The starting design is a 75-residue minibinder whose three helices sit against an acidic, largely helical face of a eukaryotic acyl carrier protein.

Target: MDDRSTLRVETDDGNAGRATTQSACRAYGAGFLNEDEVTARVVSVVKNFAKVDASKVTATSAFAGDLGLDSLDTVEVVMAMEEEFAVEIPDAEADKIQSIPEAVSYLAANPNAK

Starting binder: SSSSGSEAAKRARLEELRERIRERLPSWAARLYARDKLGVEIDKDDEAAIREVLEMFLEAFDERMEERIDREERS

The binder's Ile21, Trp28 and Phe57 cover a nonpolar strip that includes the target's Leu72, Val75, Val78 and Met79. Around it, binder residues Arg20, Arg24, Arg31, Lys37 and Arg64 pair with target carboxylates. Below, residues numbered 70 or higher are the target's, and the rest are the binder's unless stated otherwise.

All structures and binding outcomes here are predictions from a modeled interface, not measurements. Each candidate is compared with its parent, the best design up to that point.

## Candidate 1

The mutations are p.Leu25Phe and p.Trp28Met. Leu25, in a loop, only grazes Asp91, while Trp28 on helix 2 rests against Val75, Val78, Asp91, Ala94 and Asp95. The pair is expected to help, and becomes the parent.

Phe25 reaches Val78, Met79, Glu82 and Ala94, and Met28 keeps most of the tryptophan's contacts. The new ring probably fills an underused nonpolar patch, though neither mutation is tested alone.

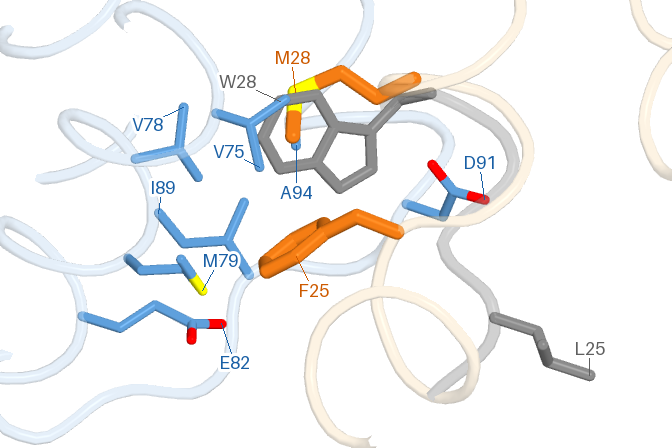
p.Leu25Phe and p.Trp28Met near target Val75, Val78, Met79 and Ala94, with old side chains gray, new ones orange and target residues blue. Throughout, dashed lines are the polar contacts of just the one model drawn; only those that persist from model to model count as bonds in the text.

## Candidate 2

On helix 2, p.Ala29Lys changes a residue at the edge of Val75, and p.Asp36Asn changes one that hydrogen-bonds to the side chain and backbone of Ser71. This is expected to hurt badly.

The binder cannot be placed reliably, so its new contacts are unknown. Crowding by lysine or weaker hydrogen bonding by asparagine could contribute.

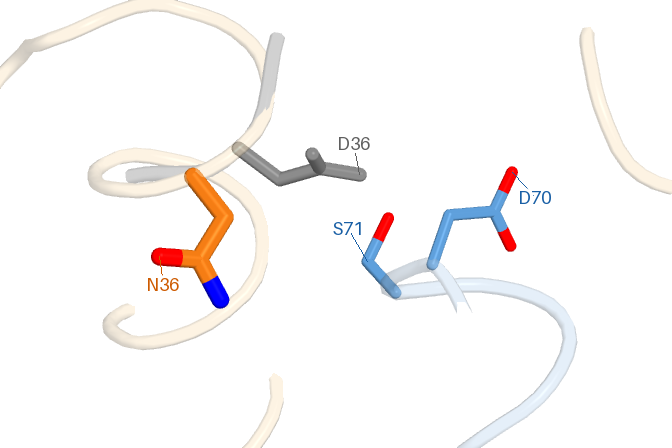
p.Asp36Asn beside target Asp70 and Ser71, with the variant overlaid on the parent's pose.

## Candidate 3

Here p.Ser27Leu joins p.Tyr33Phe. Ser27 bonds to Asp91 through its backbone, and Tyr33 just brushes Ser71. Little change is expected, so the parent stays.

Leu27 keeps that bond, which needs no particular side chain, and adds contact with Asp95 for no evident gain. Phe33 remains peripheral.

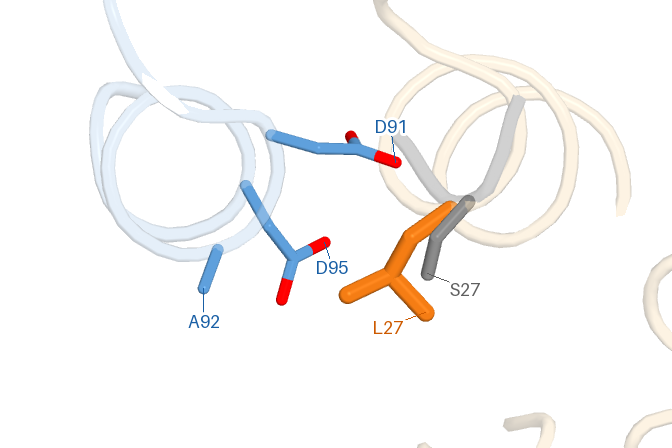
p.Ser27Leu with target Asp91, Ala92 and Asp95.

## Candidate 4

The mutations p.Ile21Ser and p.Phe25Arg replace the helix 1 residue lying on Val75 and Met79 and the loop ring over Val78 and Ala94. Together they are expected to hurt severely.

Ser21 scarcely reaches the target, while Arg25 forms a salt bridge with Glu82 and bonds to the Ile89 backbone. These polar gains apparently cannot repay the lost nonpolar burial.

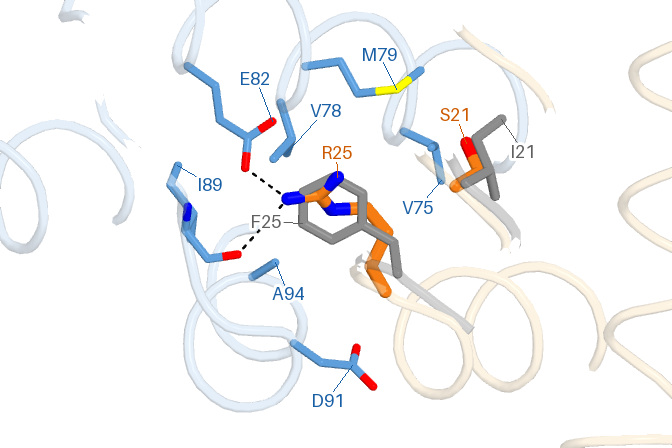
p.Ile21Ser and p.Phe25Arg among target Val75, Met79, Glu82 and Ile89.

## Candidate 5

With p.Asp36Tyr and p.Arg64Leu, the binder exchanges its Ser71 partner and the helix 3 arginine that bridges Asp70 and Asp73. The combination is expected to hurt greatly.

Tyr36 meets the target's Ala64 instead of Ser71, Leu64 hardly reaches Leu72, and Lys37 loses Asp70. Dismantling this polar network is the likely cost.

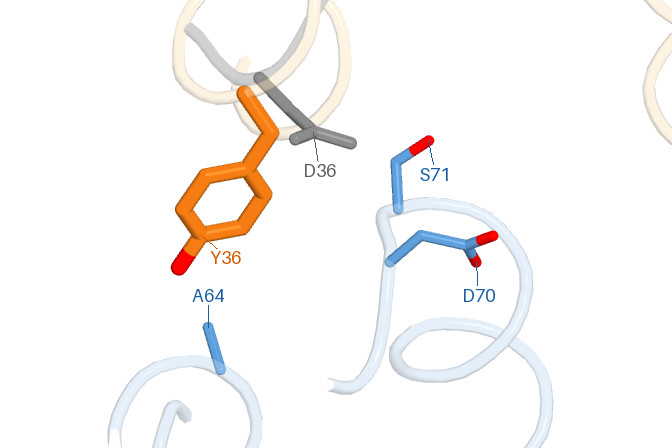
p.Asp36Tyr near target Ala64, Asp70 and Ser71.

## Candidate 6

This candidate combines p.Phe25His, at the ring touching Val78, Met79, Glu82 and Ala94, with p.Tyr33Phe on the fringe of Ser71. It is expected to hurt.

His25 hydrogen-bonds to Glu82 but leaves the nonpolar residues, and Phe33 gains Leu72. Since candidate 3 tolerates Phe33, the more polar histidine ring is the likelier cause.

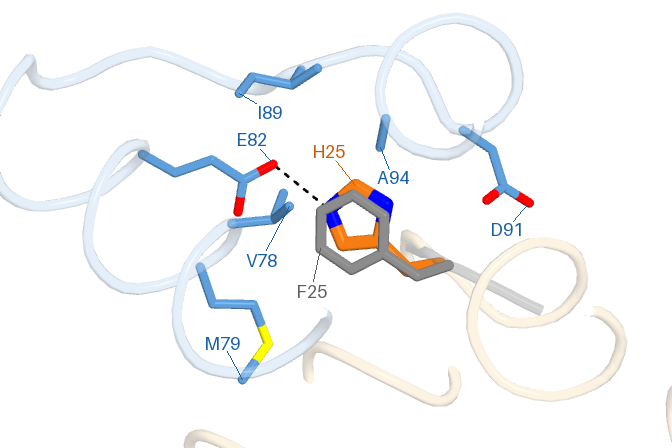
p.Phe25His with target Val78, Met79, Glu82 and Ala94.

## Candidate 7

Now p.Ile21Ser comes with p.Arg35Tyr. Ile21 covers Val75 and Met79, whereas Arg35 only skims Gln98. Predicted binding is about the same, and the parent is kept.

Ser21 still contacts Met79, and Tyr35 finds no lasting partner. Position 21 thus looks tolerant, which points to Arg25 as the larger problem in candidate 4.

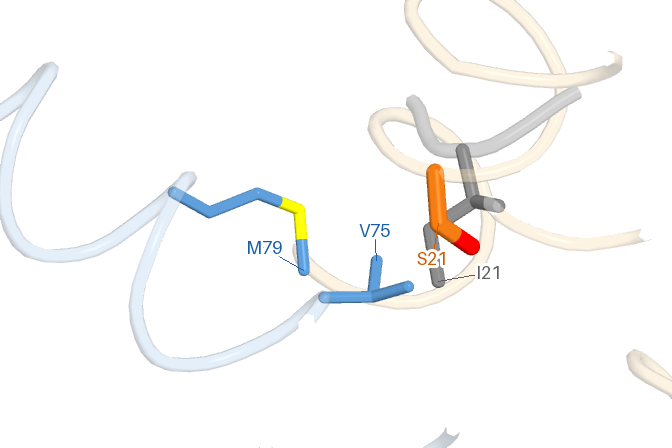
p.Ile21Ser beside target Val75 and Met79.

## Candidate 8

Both p.Ala60Phe and p.Arg64Ile alter helix 3 residues resting on Leu72, with Arg64 also pairing with Asp70 and Asp73. They are expected to hurt.

The new side chains keep Leu72, and Phe60 reaches Asp70, but the arginine's salt bridges vanish and Asp36 lets go of Ser71. Nonpolar bulk seems a poor trade in this acidic corner.

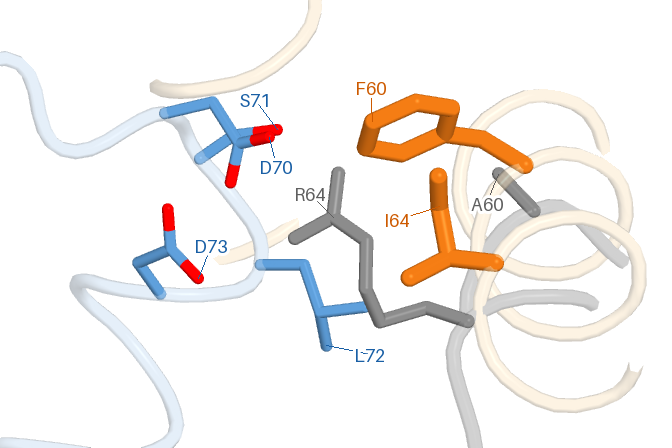
p.Ala60Phe and p.Arg64Ile around target Asp70, Ser71, Leu72 and Asp73.

## Candidate 9

The pair p.Asp36His and p.Phe57Thr changes the hydrogen-bond partner of Ser71 and the helix 3 ring covering Leu72 and Val75. It is expected to hurt a great deal.

His36 keeps the bond to Ser71's backbone but not its side chain, Thr57 makes no stable contact, and Lys37 loses its salt bridge. Both polar and nonpolar losses may matter.

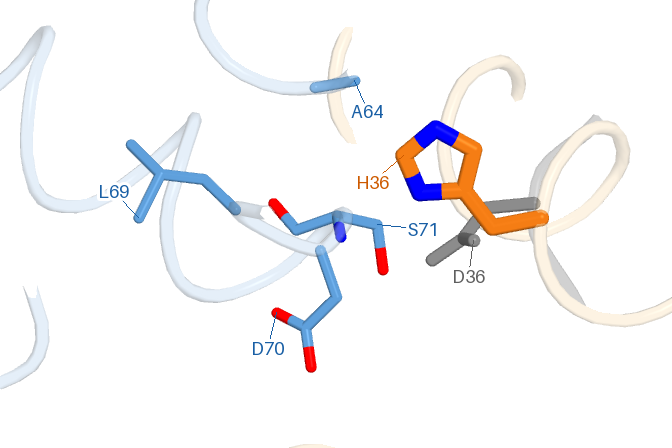
p.Asp36His near target Leu69, Asp70 and Ser71.

## Candidate 10

On helix 3, p.Ala60Val enlarges a contact with Leu72, and p.Arg68Asn replaces the salt-bridge partner of Glu76. These mutations are expected to hurt.

Val60 still sits on Leu72, but Asn68 does not engage the target, and Arg20 loses Glu82. The missing charge pairs offer the simplest explanation.

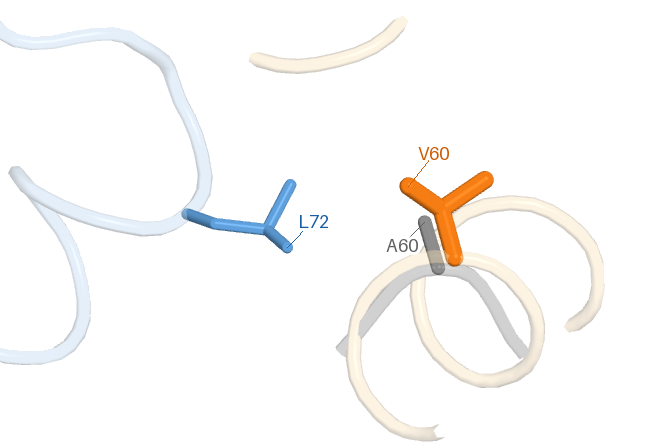
p.Ala60Val beside target Leu72.

## Candidate 11

The mutations are p.Leu32Tyr and p.Phe61Ile. Leu32 lies against Ser71 and Thr74, and Phe61 against Leu72 and Glu76. The exchange is expected to hurt.

Tyr32 keeps its neighbors and adds hydrogen bonds to the backbones of Ala94, Asp95 and Ile97, while Ile61 loses Glu76. The richer contacts do not explain the outcome, though losing the Phe61 ring may play a part.

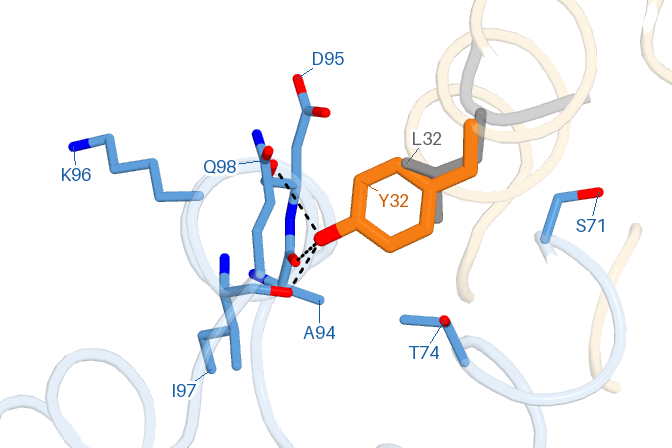
p.Leu32Tyr with target Ser71, Thr74, Ala94, Asp95 and Ile97.

## Candidate 12

On either side of Phe25 come p.Arg24Asn and p.Pro26Gly. Arg24 pairs with Glu82, leans on Glu88 and bonds to the Ile89 backbone, while Pro26 grazes Asp91. This is expected to hurt.

Asn24 merely brushes Asp91, to which Gly26 gains a backbone bond. The lost arginine contacts, and perhaps glycine's flexibility, probably outweigh that gain.

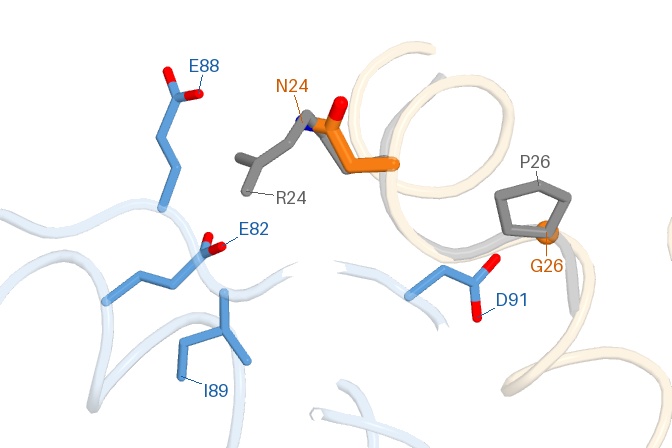
p.Arg24Asn and p.Pro26Gly near target Glu82, Glu88, Ile89 and Asp91.

## Candidate 13

Here p.Asp36Glu lengthens the acid bonded to Ser71, and p.Ala60Ser adds a hydroxyl beside Leu72. The two are expected to hurt.

Glu36 loses the bond to Ser71's side chain, Ser60 disengages, and Lys37 no longer pairs with Asp70. Aspartate's exact reach may matter, as may a nonpolar neighbor for Leu72.

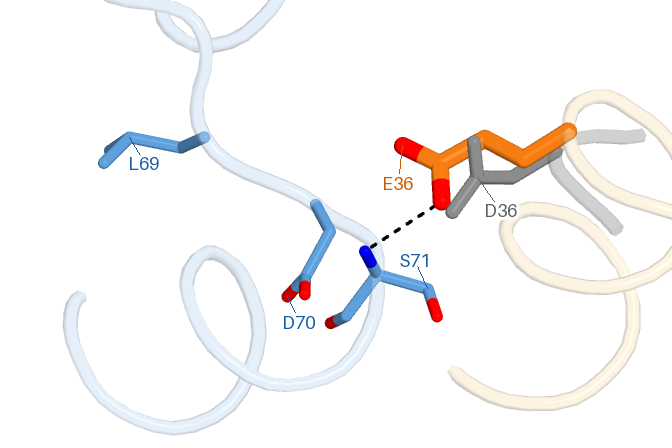
p.Asp36Glu with target Leu69, Asp70 and Ser71.

## Candidate 14

This candidate carries p.Ser27Tyr, at the backbone link to Asp91, and p.Arg68His, at the salt bridge to Glu76. It is expected to hurt.

Tyr27 makes the same contacts as the tolerated Leu27. His68 loses Glu76, however, and Asp36 loosens on Ser71. As in candidate 10, removing Arg68 is a plausible cause.

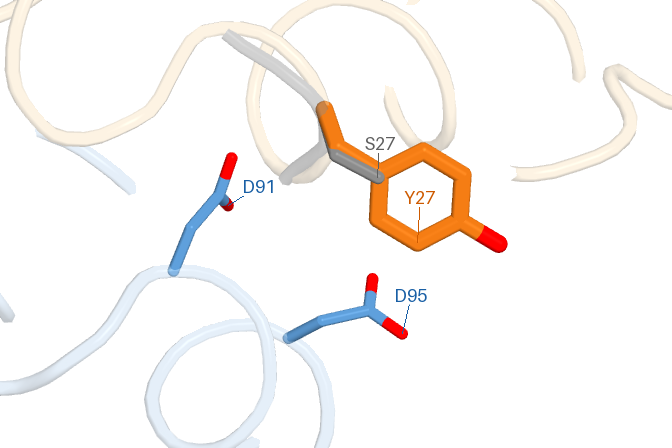
p.Ser27Tyr beside target Asp91 and Asp95.

## Candidate 15

With p.Phe25Ser and p.Tyr33Phe, the changes fall on the ring over Val78, Met79 and Ala94 and on a marginal neighbor of Ser71. They are expected to hurt substantially.

Ser25 only skims Asp91, and Phe33 stays marginal. Serine is presumably too small and polar to cover the patch.

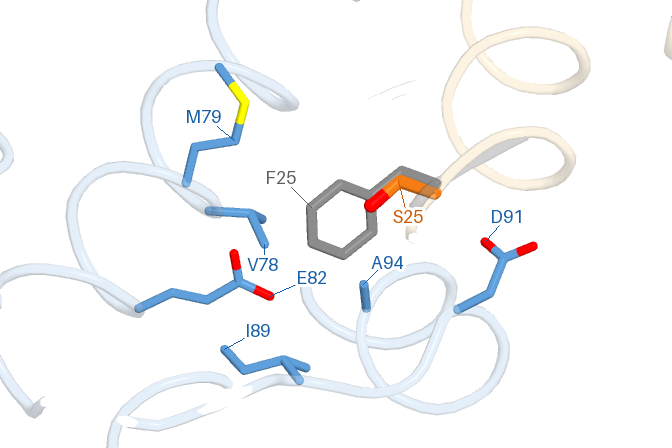
p.Phe25Ser near target Val78, Met79, Asp91 and Ala94.

## Candidate 16

The adjacent mutations p.Arg24Val and p.Phe25Leu replace a salt-bridge partner of Glu82 and the ring spanning Val78, Met79 and Ala94. The pair is expected to hurt sharply.

Val24 makes only glancing contacts, and Leu25 retains just Val78. Leucine seems to lack phenylalanine's breadth, although its effect cannot be separated from the loss of Arg24.

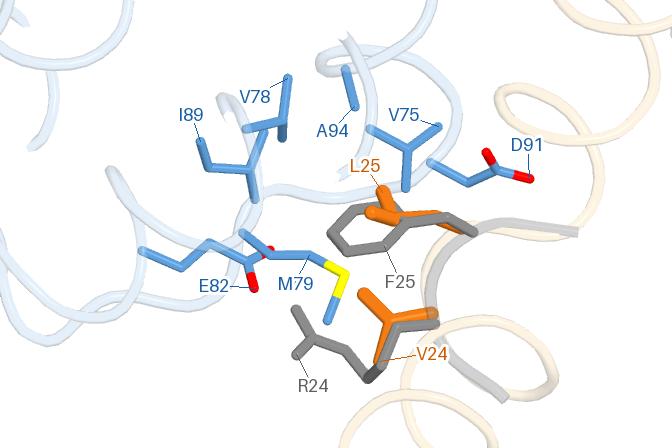
p.Arg24Val and p.Phe25Leu among target Val78, Met79, Glu82 and Ile89.

## Candidate 17

Now p.Tyr33Phe accompanies p.Glu47Pro. Tyr33 lightly touches Ser71, and Glu47 on helix 3 has no regular target partner. No real difference is expected, so the parent stays.

Neither position changes its contacts, consistent with both lying outside the interface core.

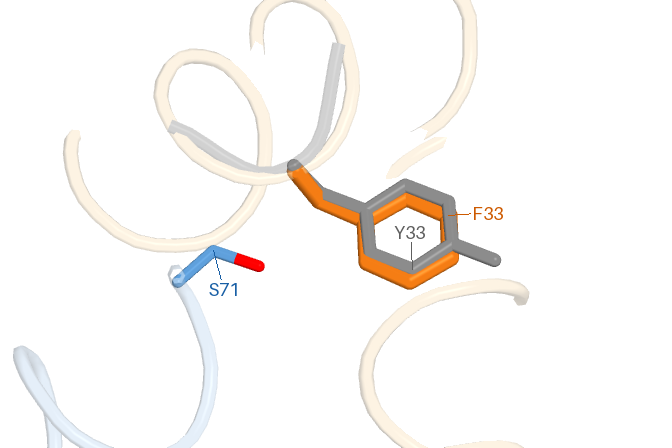
p.Tyr33Phe beside target Ser71.

## Candidate 18

The mutations p.Ser2Pro, in the N-terminal loop, and p.Glu16Arg, on helix 1, replace residues without persistent target contacts. They are expected to help, and both are carried forward.

Neither new residue engages the target, so contacts do not explain the gain. Swapping an acid for a base might improve long-range attraction to this acidic protein, but that effect is not isolated.

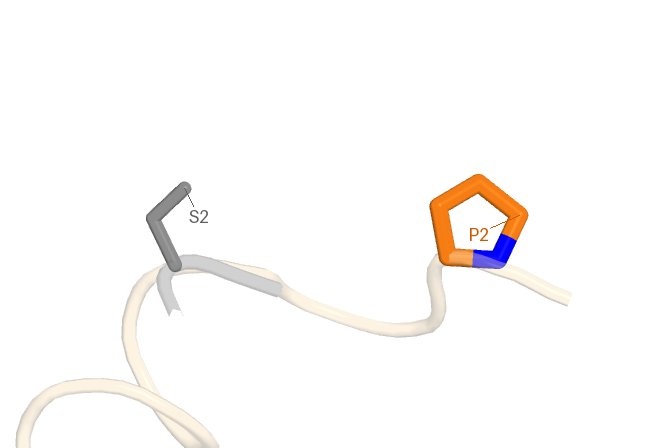
p.Ser2Pro with the old binder overlaid on the new pose and no target residue near enough to draw.

## What the target wants

The best design is candidate 18, which carries p.Ser2Pro, p.Glu16Arg, p.Leu25Phe and p.Trp28Met. Its interface is modeled with confidence, and it is predicted to bind far better than the start.

Final binder: SPSSGSEAAKRARLERLRERIRERFPSMAARLYARDKLGVEIDKDDEAAIREVLEMFLEAFDERMEERIDREERS

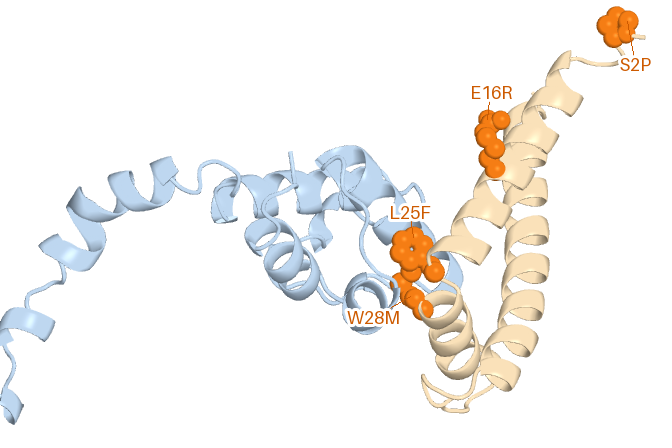
The final complex, with the target pale blue, the binder pale orange and side chains that differ from the start as orange spheres.

The predictions favor a nonpolar center, though paired mutations make each position's role an inference. The best support is for Phe25 over Val78, Met79 and Ala94, since every candidate replacing it fares worse. Met28 lies alongside, and Phe57 and a small, nonpolar Ala60 cover Leu72.

Around that center, they favor long basic side chains facing the target's acids: Arg24 at Glu82, Lys37 at Asp70, Arg64 at Asp70 and Asp73, and Arg68 at Glu76. The exception is Asp36, whose hydrogen bonds to Ser71 appear worth the nearby negative charge of Asp70.

Positions 21, 27, 33, 35 and 47 show some tolerance. The changes to avoid are polar or smaller residues at 25, stripping the interface arginines, and disturbing the network around Asp70 and Ser71, even when the replacement makes new contacts of its own.